The starting design is a 122-residue nanobody, modelled with all three CDR loops against a DUF2442 domain-containing protein from Bacillota. Every structure and binding outcome here is computed, not measured.

Target sequence: MQDYFPVVVQVIPLDNYHVQVFFDNGKIVEYDASSLLQGEVFKPLQDIQVFKDTCTVLNDTLAWDISGDRSLSECIDLDPFMLYELESINHLIA

Starting nanobody: AVQLQASGGGFVQPGGSLRLSCAASGFTSSSPVMGWFRQAPGKEREFVSYISYSGSRTYYEDSVKGRFTISRDNSKNTVYLQMNSLRAEDTATYYCAASQLHSPYEDLYDYWGQGTQVTVSS

Predicted structure:
Amino acid sequence: MQDYFPVVVQVIPLDNYHVQVFFDNGKIVEYDASSLLQGEVFKPLQDIQVFKDTCTVLNDTLAWDISGDRSLSECIDLDPFMLYELESINHLIA
Amino acid sequence: AVQLQASGGGFVQPGGSLRLSCAASGFTSSSPVMGWFRQAPGKEREFVSYISYSGSRTYYEDSVKGRFTISRDNSKNTVYLQMNSLRAEDTATYYCAASQLHSPYEDLYDYWGQGTQVTVSS
Repeated sequence: MQDYFPVVVQVIPLDNYHVQVFFDNGKIVEYDASSLLQGEVFKPLQDIQVFKDTCTVLNDTLAWDISGDRSLSECIDLDPFMLYELESINHLIA
Repeated sequence: AVQLQASGGGFVQPGGSLRLSCAASGFTSSSPVMGWFRQAPGKEREFVSYISYSGSRTYYEDSVKGRFTISRDNSKNTVYLQMNSLRAEDTATYYCAASQLHSPYEDLYDYWGQGTQVTVSS
């Protein structure tokens, strides 16, 4: 079906500010989040431990819960269609 | 090259309506999150609304809730802002912008259009 709506089910943050993103249909992509760190609200993520600790799934997509309260109105999340169009890395992960 | 072209601005009386359009081209992947911002002369640019790629998520600045409606037609790569019950304080240049993020923060928008003027006056 050409009208699949991507749903992220798992994210794994890496030490290089990349995130492995797992969709519910089995596709896995690697997103380079380093450019996001230039945004004022994302500056705390320049600390790699904060980047990894706050990285989560919210609203069925990749997000960072910087406030720690999982408020959907206060979380900034990525549009999952953009993530889904990234080249799959399934062949690199058995 | 990414291009965003805003149009549909004009002169309208208070209580009137306008519909703005933002035509997008040059993206190498899916259409992004699209937002509307506005700037009155001598003021800082302020957030108005955004819409997700699918159109399923929308968000509005409090002063425009219930009066403005954002929508999109991905077959035309175009985003719309229907502005109803317009007030003098809505007078501004309206800009469309694109981002990877569902966000009201303008520094997270990577691409910007030229803007279209909306003037609300009696």

Numbering is sequential along each chain, with no antibody scheme. In CDR3, Leu101 sits among the target's hydrophobic Leu36, Phe42, Ile76 and Leu78, while its neighbours Gln100 and His102 pair backbones with target Asp79 and Asp77. Further along, binder Tyr105 and Leu108 cover target Val41 and Ile76.

CDR2 rests Tyr53 and Ser54 on target Phe81, and its Arg57 forms a salt bridge with target Asp77. In CDR1, Ser30 hydrogen-bonds to target Glu85.

## Design 1: position 103

Mutating Ser103 to Asp is predicted to loosen binding, so the starting design remains the current lead. The serine only grazes target Ile76. A charge may be unwelcome beside that hydrophobic residue, but the mutant has no reliable pose to show it.

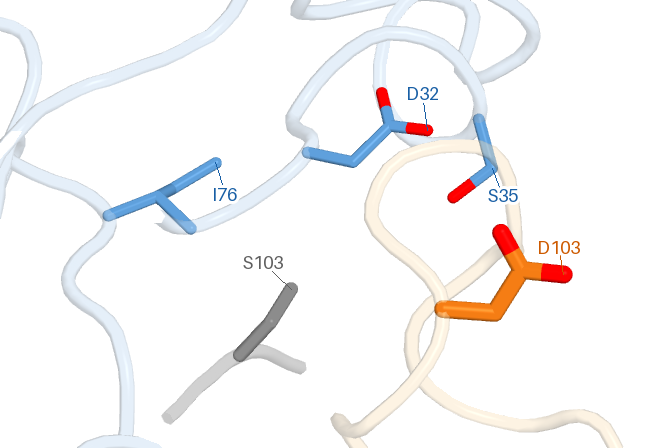
Ser103 to Asp overlaid on the earlier pose, with the old side chain gray, the new one orange, and target Asp32, Ser35 and Ile76 blue. These views use one predicted model apiece and draw its polar contacts as dashes; the discussion ignores those that don't recur across predictions.

## Design 2: position 101

In the model, Leu101 to Phe appears to boost binding greatly, and this becomes the current lead. The ring meets the same target residues, Leu36, Phe42, Ile76 and Leu78, and probably fills the space between them more completely. Binder Gln100 also gains packing against target Leu78, while binder Asp107 loses its hydrogen bond to the backbone of target Glu40.

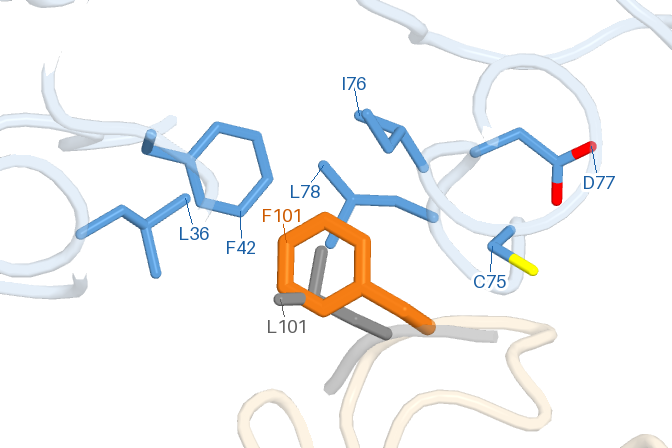
Leu101 to Phe among target Leu36, Phe42, Ile76 and Leu78.

## Design 3: positions 29 and 103

The predicted effect of Ser29 to Trp with Ser103 to Lys is strongly detrimental, and both are dropped. Ser29 only brushes target Met82 and Glu85, and Ser103 has no stable partner. The mutant cannot be placed reliably, leaving the cause unclear.

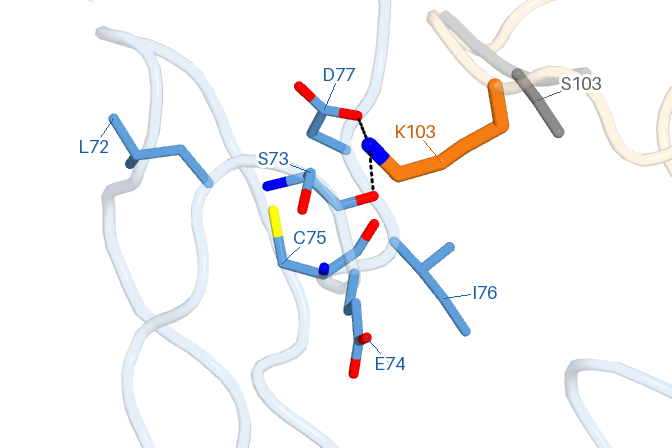
Ser103 to Lys near target Glu74, Ile76 and Asp77.

## Design 4: positions 30, 100 and 103

With Ser30 to Arg, Gln100 to Tyr and Ser103 to Leu, expected binding is far looser than the current lead's. Gln100 has the most to lose, including a hydrogen bond to target Tyr31 and packing against target Leu78 and Met82. The new pose is uncertain, however, and no single mutation can be blamed.

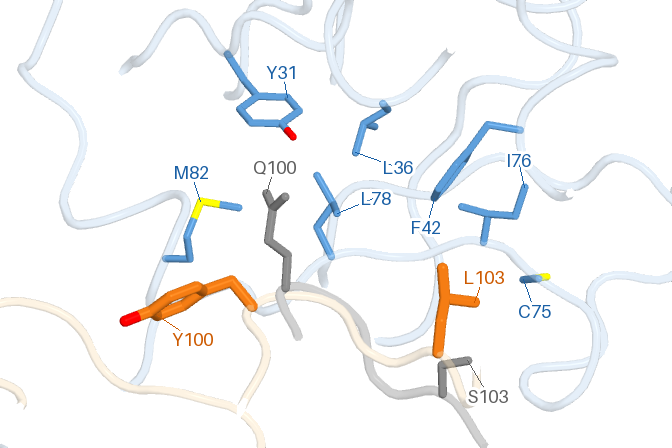
Gln100 to Tyr and Ser103 to Leu, with target Tyr31, Ile76, Leu78 and Met82.

## Design 5: positions 54, 57 and 101

Computationally, Ser54 to Ile, Arg57 to Asn and Phe101 to Met appear to compromise binding severely. No dependable pose emerges. The design gives up both the charge that pairs with target Asp77 and the ring in the hydrophobic patch, while adding bulk beside target Phe5 and Phe81. Any of these could contribute.

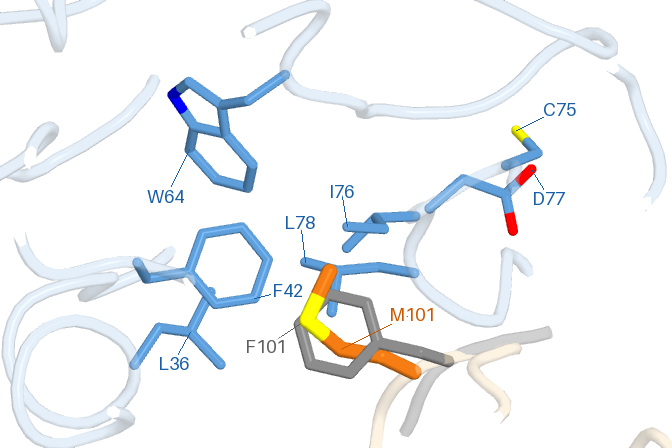
Phe101 to Met among target Leu36, Phe42, Ile76 and Leu78.

## Design 6: positions 32, 53 and 102

The modelled effect of Pro32 to Tyr, Tyr53 to Val and His102 to Tyr is very unfavorable. All three original residues contact target Asp79, and His102 also hydrogen-bonds to target Asp77. Disrupting that network is a plausible cause, though the mutant's placement is unresolved.

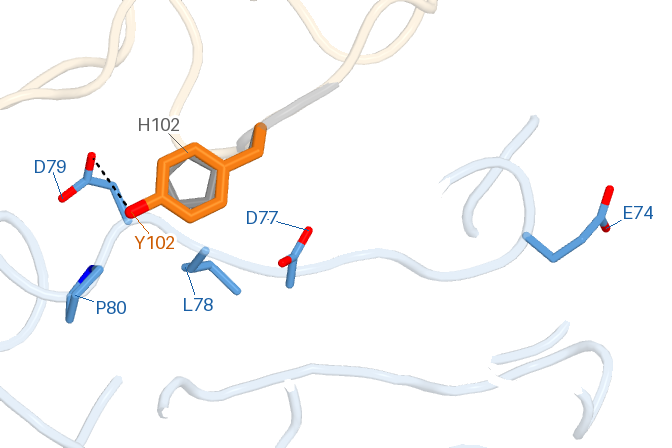
His102 to Tyr beside target Asp77, Leu78 and Asp79.

## Design 7: positions 103 and 105

Ser103 to Phe with Tyr105 to Phe gives a much looser predicted binder. Phe103 gains contact with target Val41 and Ile76, but binder residues 105 and 108 both leave that valine, and binder Gln100 loses its hydrogen bond to target Tyr31. The new packing may come at the expense of the loop's overall fit.

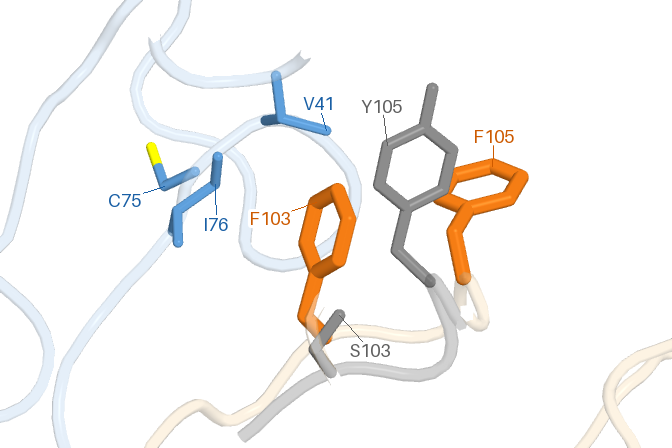
Ser103 to Phe and Tyr105 to Phe near target Val41 and Ile76.

## Design 8: position 30

Ser30 to Thr appears neutral for computed binding, so the current lead keeps serine. Either residue just skims target Met82, which seems to leave the extra methyl group little to do.

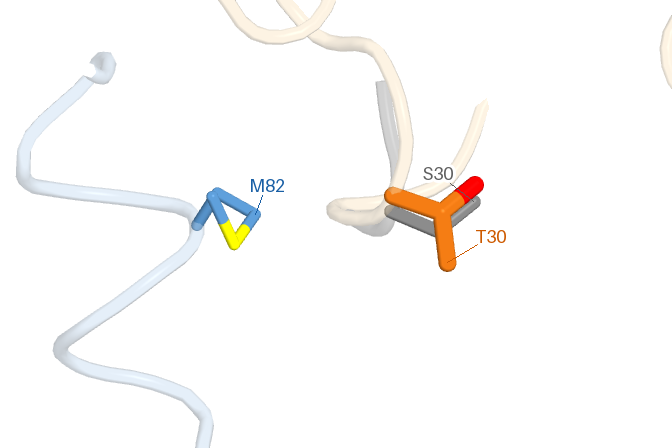
Ser30 to Thr beside target Met82.

## Design 9: positions 29, 32 and 52

Together, Ser29 to Gly, Pro32 to Ile and Ser52 to Lys are highly detrimental to predicted binding. Pro32 normally rests against target Asp79 and Met82, while both serines make only glancing contact. Replacing proline and adding glycine could make CDR1 more flexible, but there is no trustworthy pose to check.

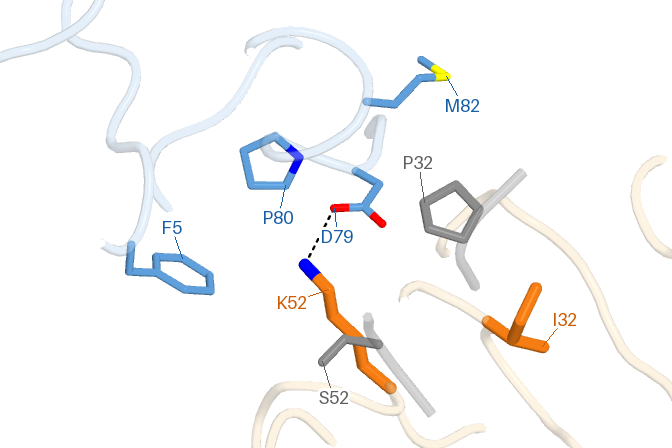
Ser52 to Lys and Pro32 to Ile, with target Phe5, Asp79 and Met82.

## Design 10: positions 100, 101 and 108

A design combining Gln100 to Met, Phe101 to Arg and Leu108 to Met is expected to bind far more loosely. Its pose is unsettled. Methionine cannot reproduce glutamine's hydrogen bonding to target Tyr31, and arginine brings charge to a hydrophobic site. Leu108's fit against target Val41 and Phe42 may suffer too.

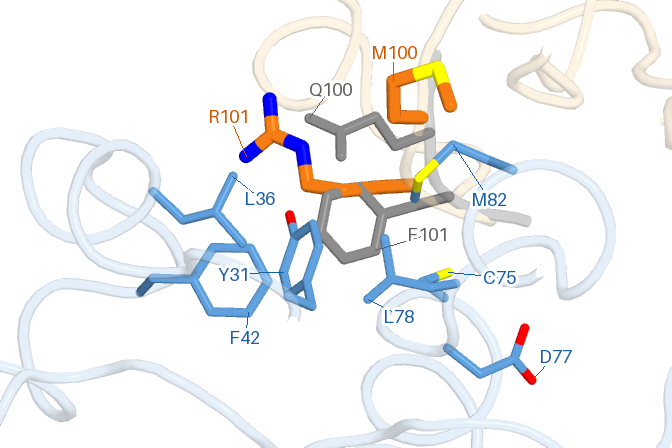
Phe101 to Arg and Gln100 to Met overlaid on the earlier pose, with target Tyr31, Leu36, Phe42 and Leu78.

## Design 11: positions 56 and 101

In the model, Ser56 to Trp with Phe101 to Arg appears to weaken binding sharply, again without a reliable pose. Ser56 hardly reaches target Phe5, whereas Phe101 is surrounded by hydrophobic partners. The cost of burying arginine is the natural suspect, although tryptophan's share is unknown.

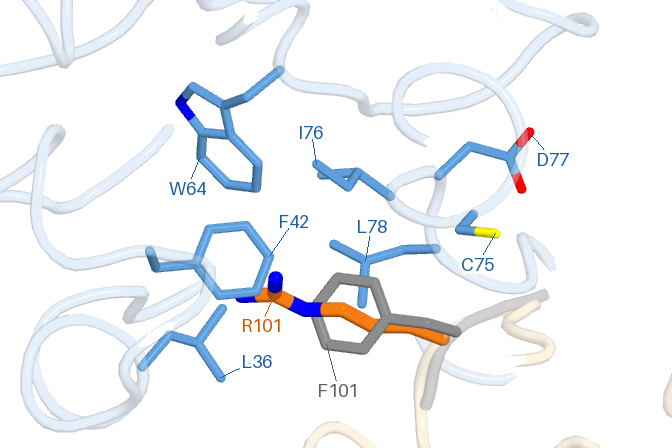
Phe101 to Arg overlaid on the earlier pose, among target Leu36, Phe42, Ile76 and Leu78.

## Design 12: position 52

The computed effect of Ser52 to Asp is detrimental. A neutral residue at the edge of target Asp79 becomes a negative charge close to it, so repulsion is the likely explanation. Binder Leu108 also loses contact with target Val41.

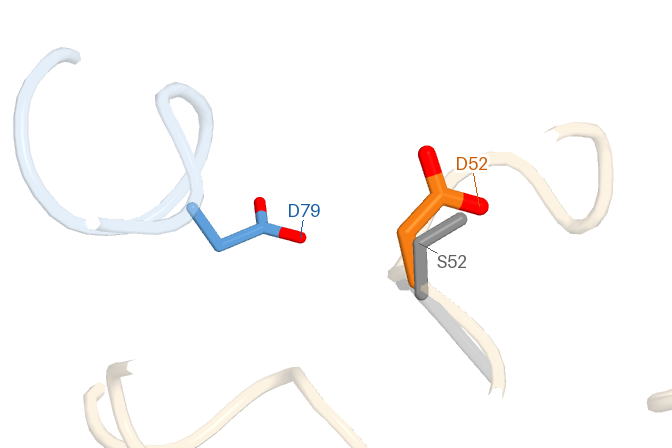
Ser52 to Asp beside target Asp79.

## Design 13: positions 32 and 104

Pro32 to Arg with Pro104 to Lys is predicted to bind on par with the current lead, and neither is kept. Neither new side chain settles against the target. Pro32's packing on target Asp79 and Met82 disappears, as does binder Gln100's on target Leu78, so the contacts do not explain the tie.

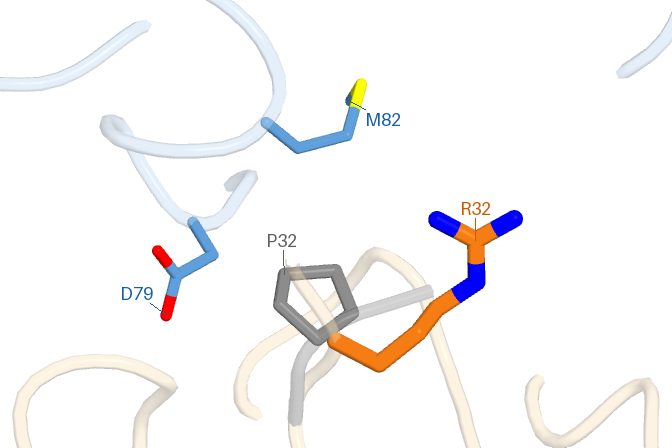
Pro32 to Arg near target Asp79 and Met82.

## Design 14: positions 104 and 107

Pro104 to Tyr with Asp107 to Glu appears to boost modelled binding, and both join Phe101 in the current lead. Tyr104 hydrogen-bonds to target Glu74, where proline had no lasting contact. Asp107 only grazed target Val41, but Glu107 lies along target Gly39, Glu40 and Val41 and hydrogen-bonds to the backbone of the latter two. Its extra methylene probably supplies the reach, though either mutation could account for the gain.

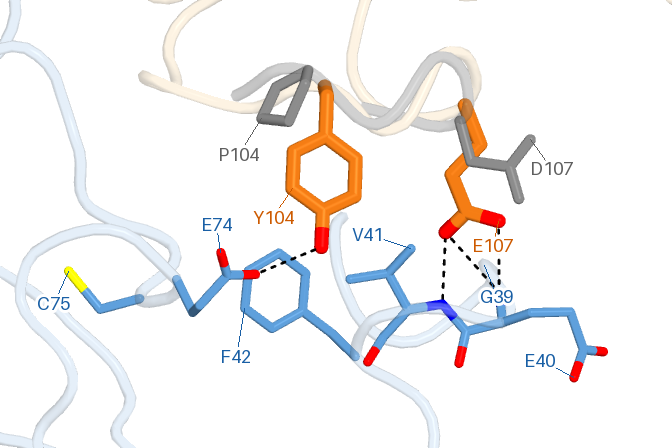
Asp107 to Glu and Pro104 to Tyr, with target Gly39, Glu40, Val41 and Glu74.

## Design 15: positions 30, 56 and 103

With Ser30 to Thr, Ser56 to Asp and Ser103 to Thr, predicted binding is far tighter, and all three enter the current lead. Asp56 settles against target Phe5 and Thr103 against target Ile76, where the serines made little or no contact. Binder Tyr105 also picks up target Ile66. Thr30 still only skims target Met82 and was neutral alone, which points toward the other two mutations without separating them.

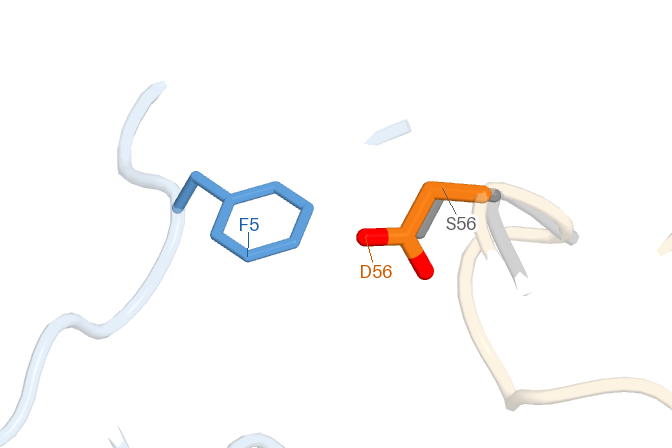
Ser56 to Asp beside target Phe5.

## Design 16: positions 53, 57 and 108

The expected effect of Tyr53 to Met, Arg57 to Ser and Leu108 to Val is severely detrimental, and no convincing pose is found. The design removes the ring against target Phe81 and the salt bridge to target Asp77, and shortens the side chain covering target Val41, Phe42 and Ile76. These losses may add up.

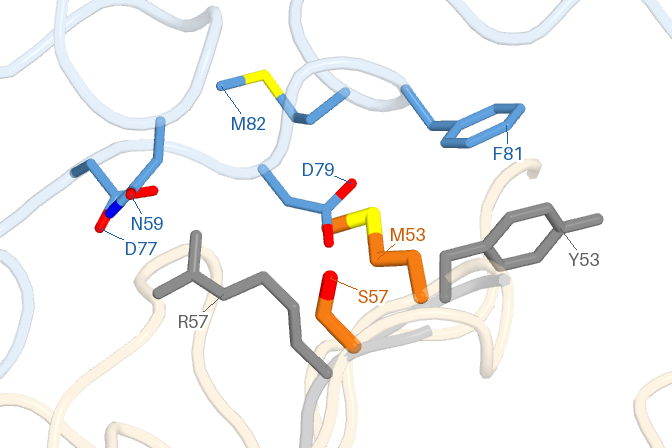
Tyr53 to Met and Arg57 to Ser, with target Asn59, Asp77, Asp79 and Phe81.

## Design 17: position 32

Pro32 to Ile is predicted to bind more loosely than the current lead. Isoleucine retains contact with target Asp79 and Met82 and adds target Phe81, while binder Tyr105 loses target Ile66. The local contacts do not explain the decline, and proline itself seems dispensable, since the design with arginine here held level.

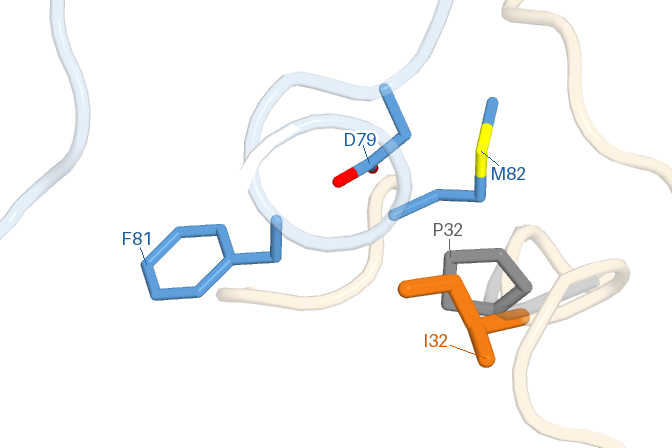
Pro32 to Ile near target Asp79, Phe81 and Met82.

## Design 18: positions 29 and 107

Ser29 to Thr with Glu107 to His appears to compromise computed binding heavily, so the current lead stands. Thr29 stays at the fringe of target Met82. His107 keeps none of glutamate's contacts with target Gly39, Glu40 and Val41, which is the likelier cause, and binder Tyr105 again loses target Ile66.

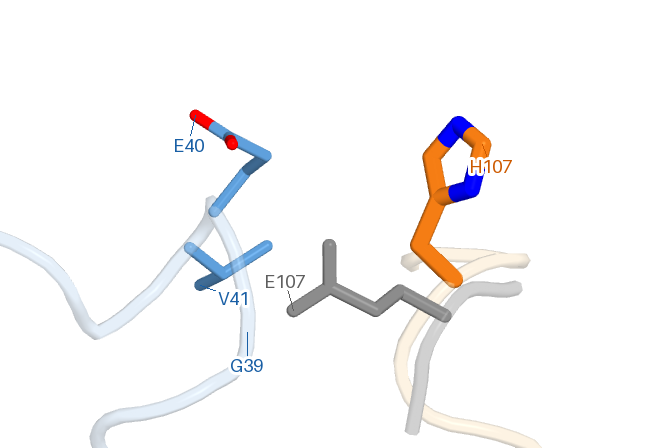
Glu107 to His beside target Gly39, Glu40 and Val41.

## The resulting nanobody

Design 15 is the best overall, with a confidently modelled interface and far better predicted binding than the start. It carries Ser30 to Thr, Ser56 to Asp, Leu101 to Phe, Ser103 to Thr, Pro104 to Tyr and Asp107 to Glu. Tyr104's hydrogen bond to target Glu74 is not among its final contacts.

Final sequence: AVQLQASGGGFVQPGGSLRLSCAASGFTSTSPVMGWFRQAPGKEREFVSYISYSGDRTYYEDSVKGRFTISRDNSKNTVYLQMNSLRAEDTATYYCAASQFHTYYEELYDYWGQGTQVTVSS

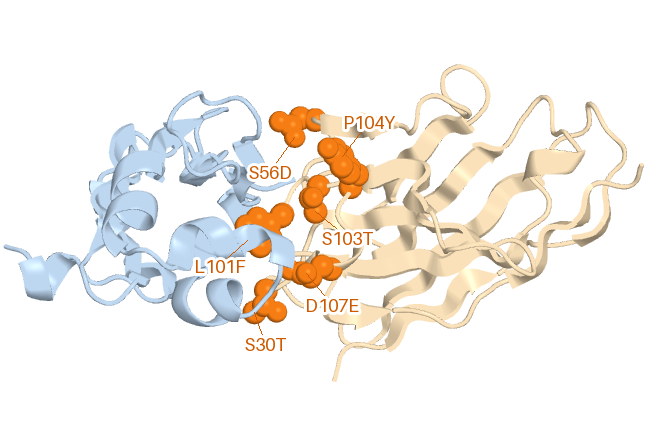
The whole final complex, with the target pale blue, the binder pale orange and the mutated side chains as orange spheres.

## What this target wants

The predictions favor a CDR3 that covers the target's hydrophobic patch and hydrogen-bonds around its rim. The clearest preference is for phenylalanine at binder position 101, against target Leu36, Phe42, Ile76 and Leu78. Combined mutations also support a compact threonine at 103 against target Ile76, a glutamate at 107 reaching the backbone of target Glu40 and Val41, and, in CDR2, an aspartate at 56 beside target Phe5.

The favored designs retain the binder's polar Gln100 and His102 along the target stretch from Asp77 to Asp79, and its positive Arg57 opposite target Asp77. They also keep aromatic Tyr53 on target Phe81, and Tyr105 and Leu108 over target Val41.

The predictions argue against aspartate at binder positions 52 and 103 and isoleucine at 32. Arginine at 101, histidine at 107 and bulky residues at 103 also look unfavorable, though each appears only alongside other mutations.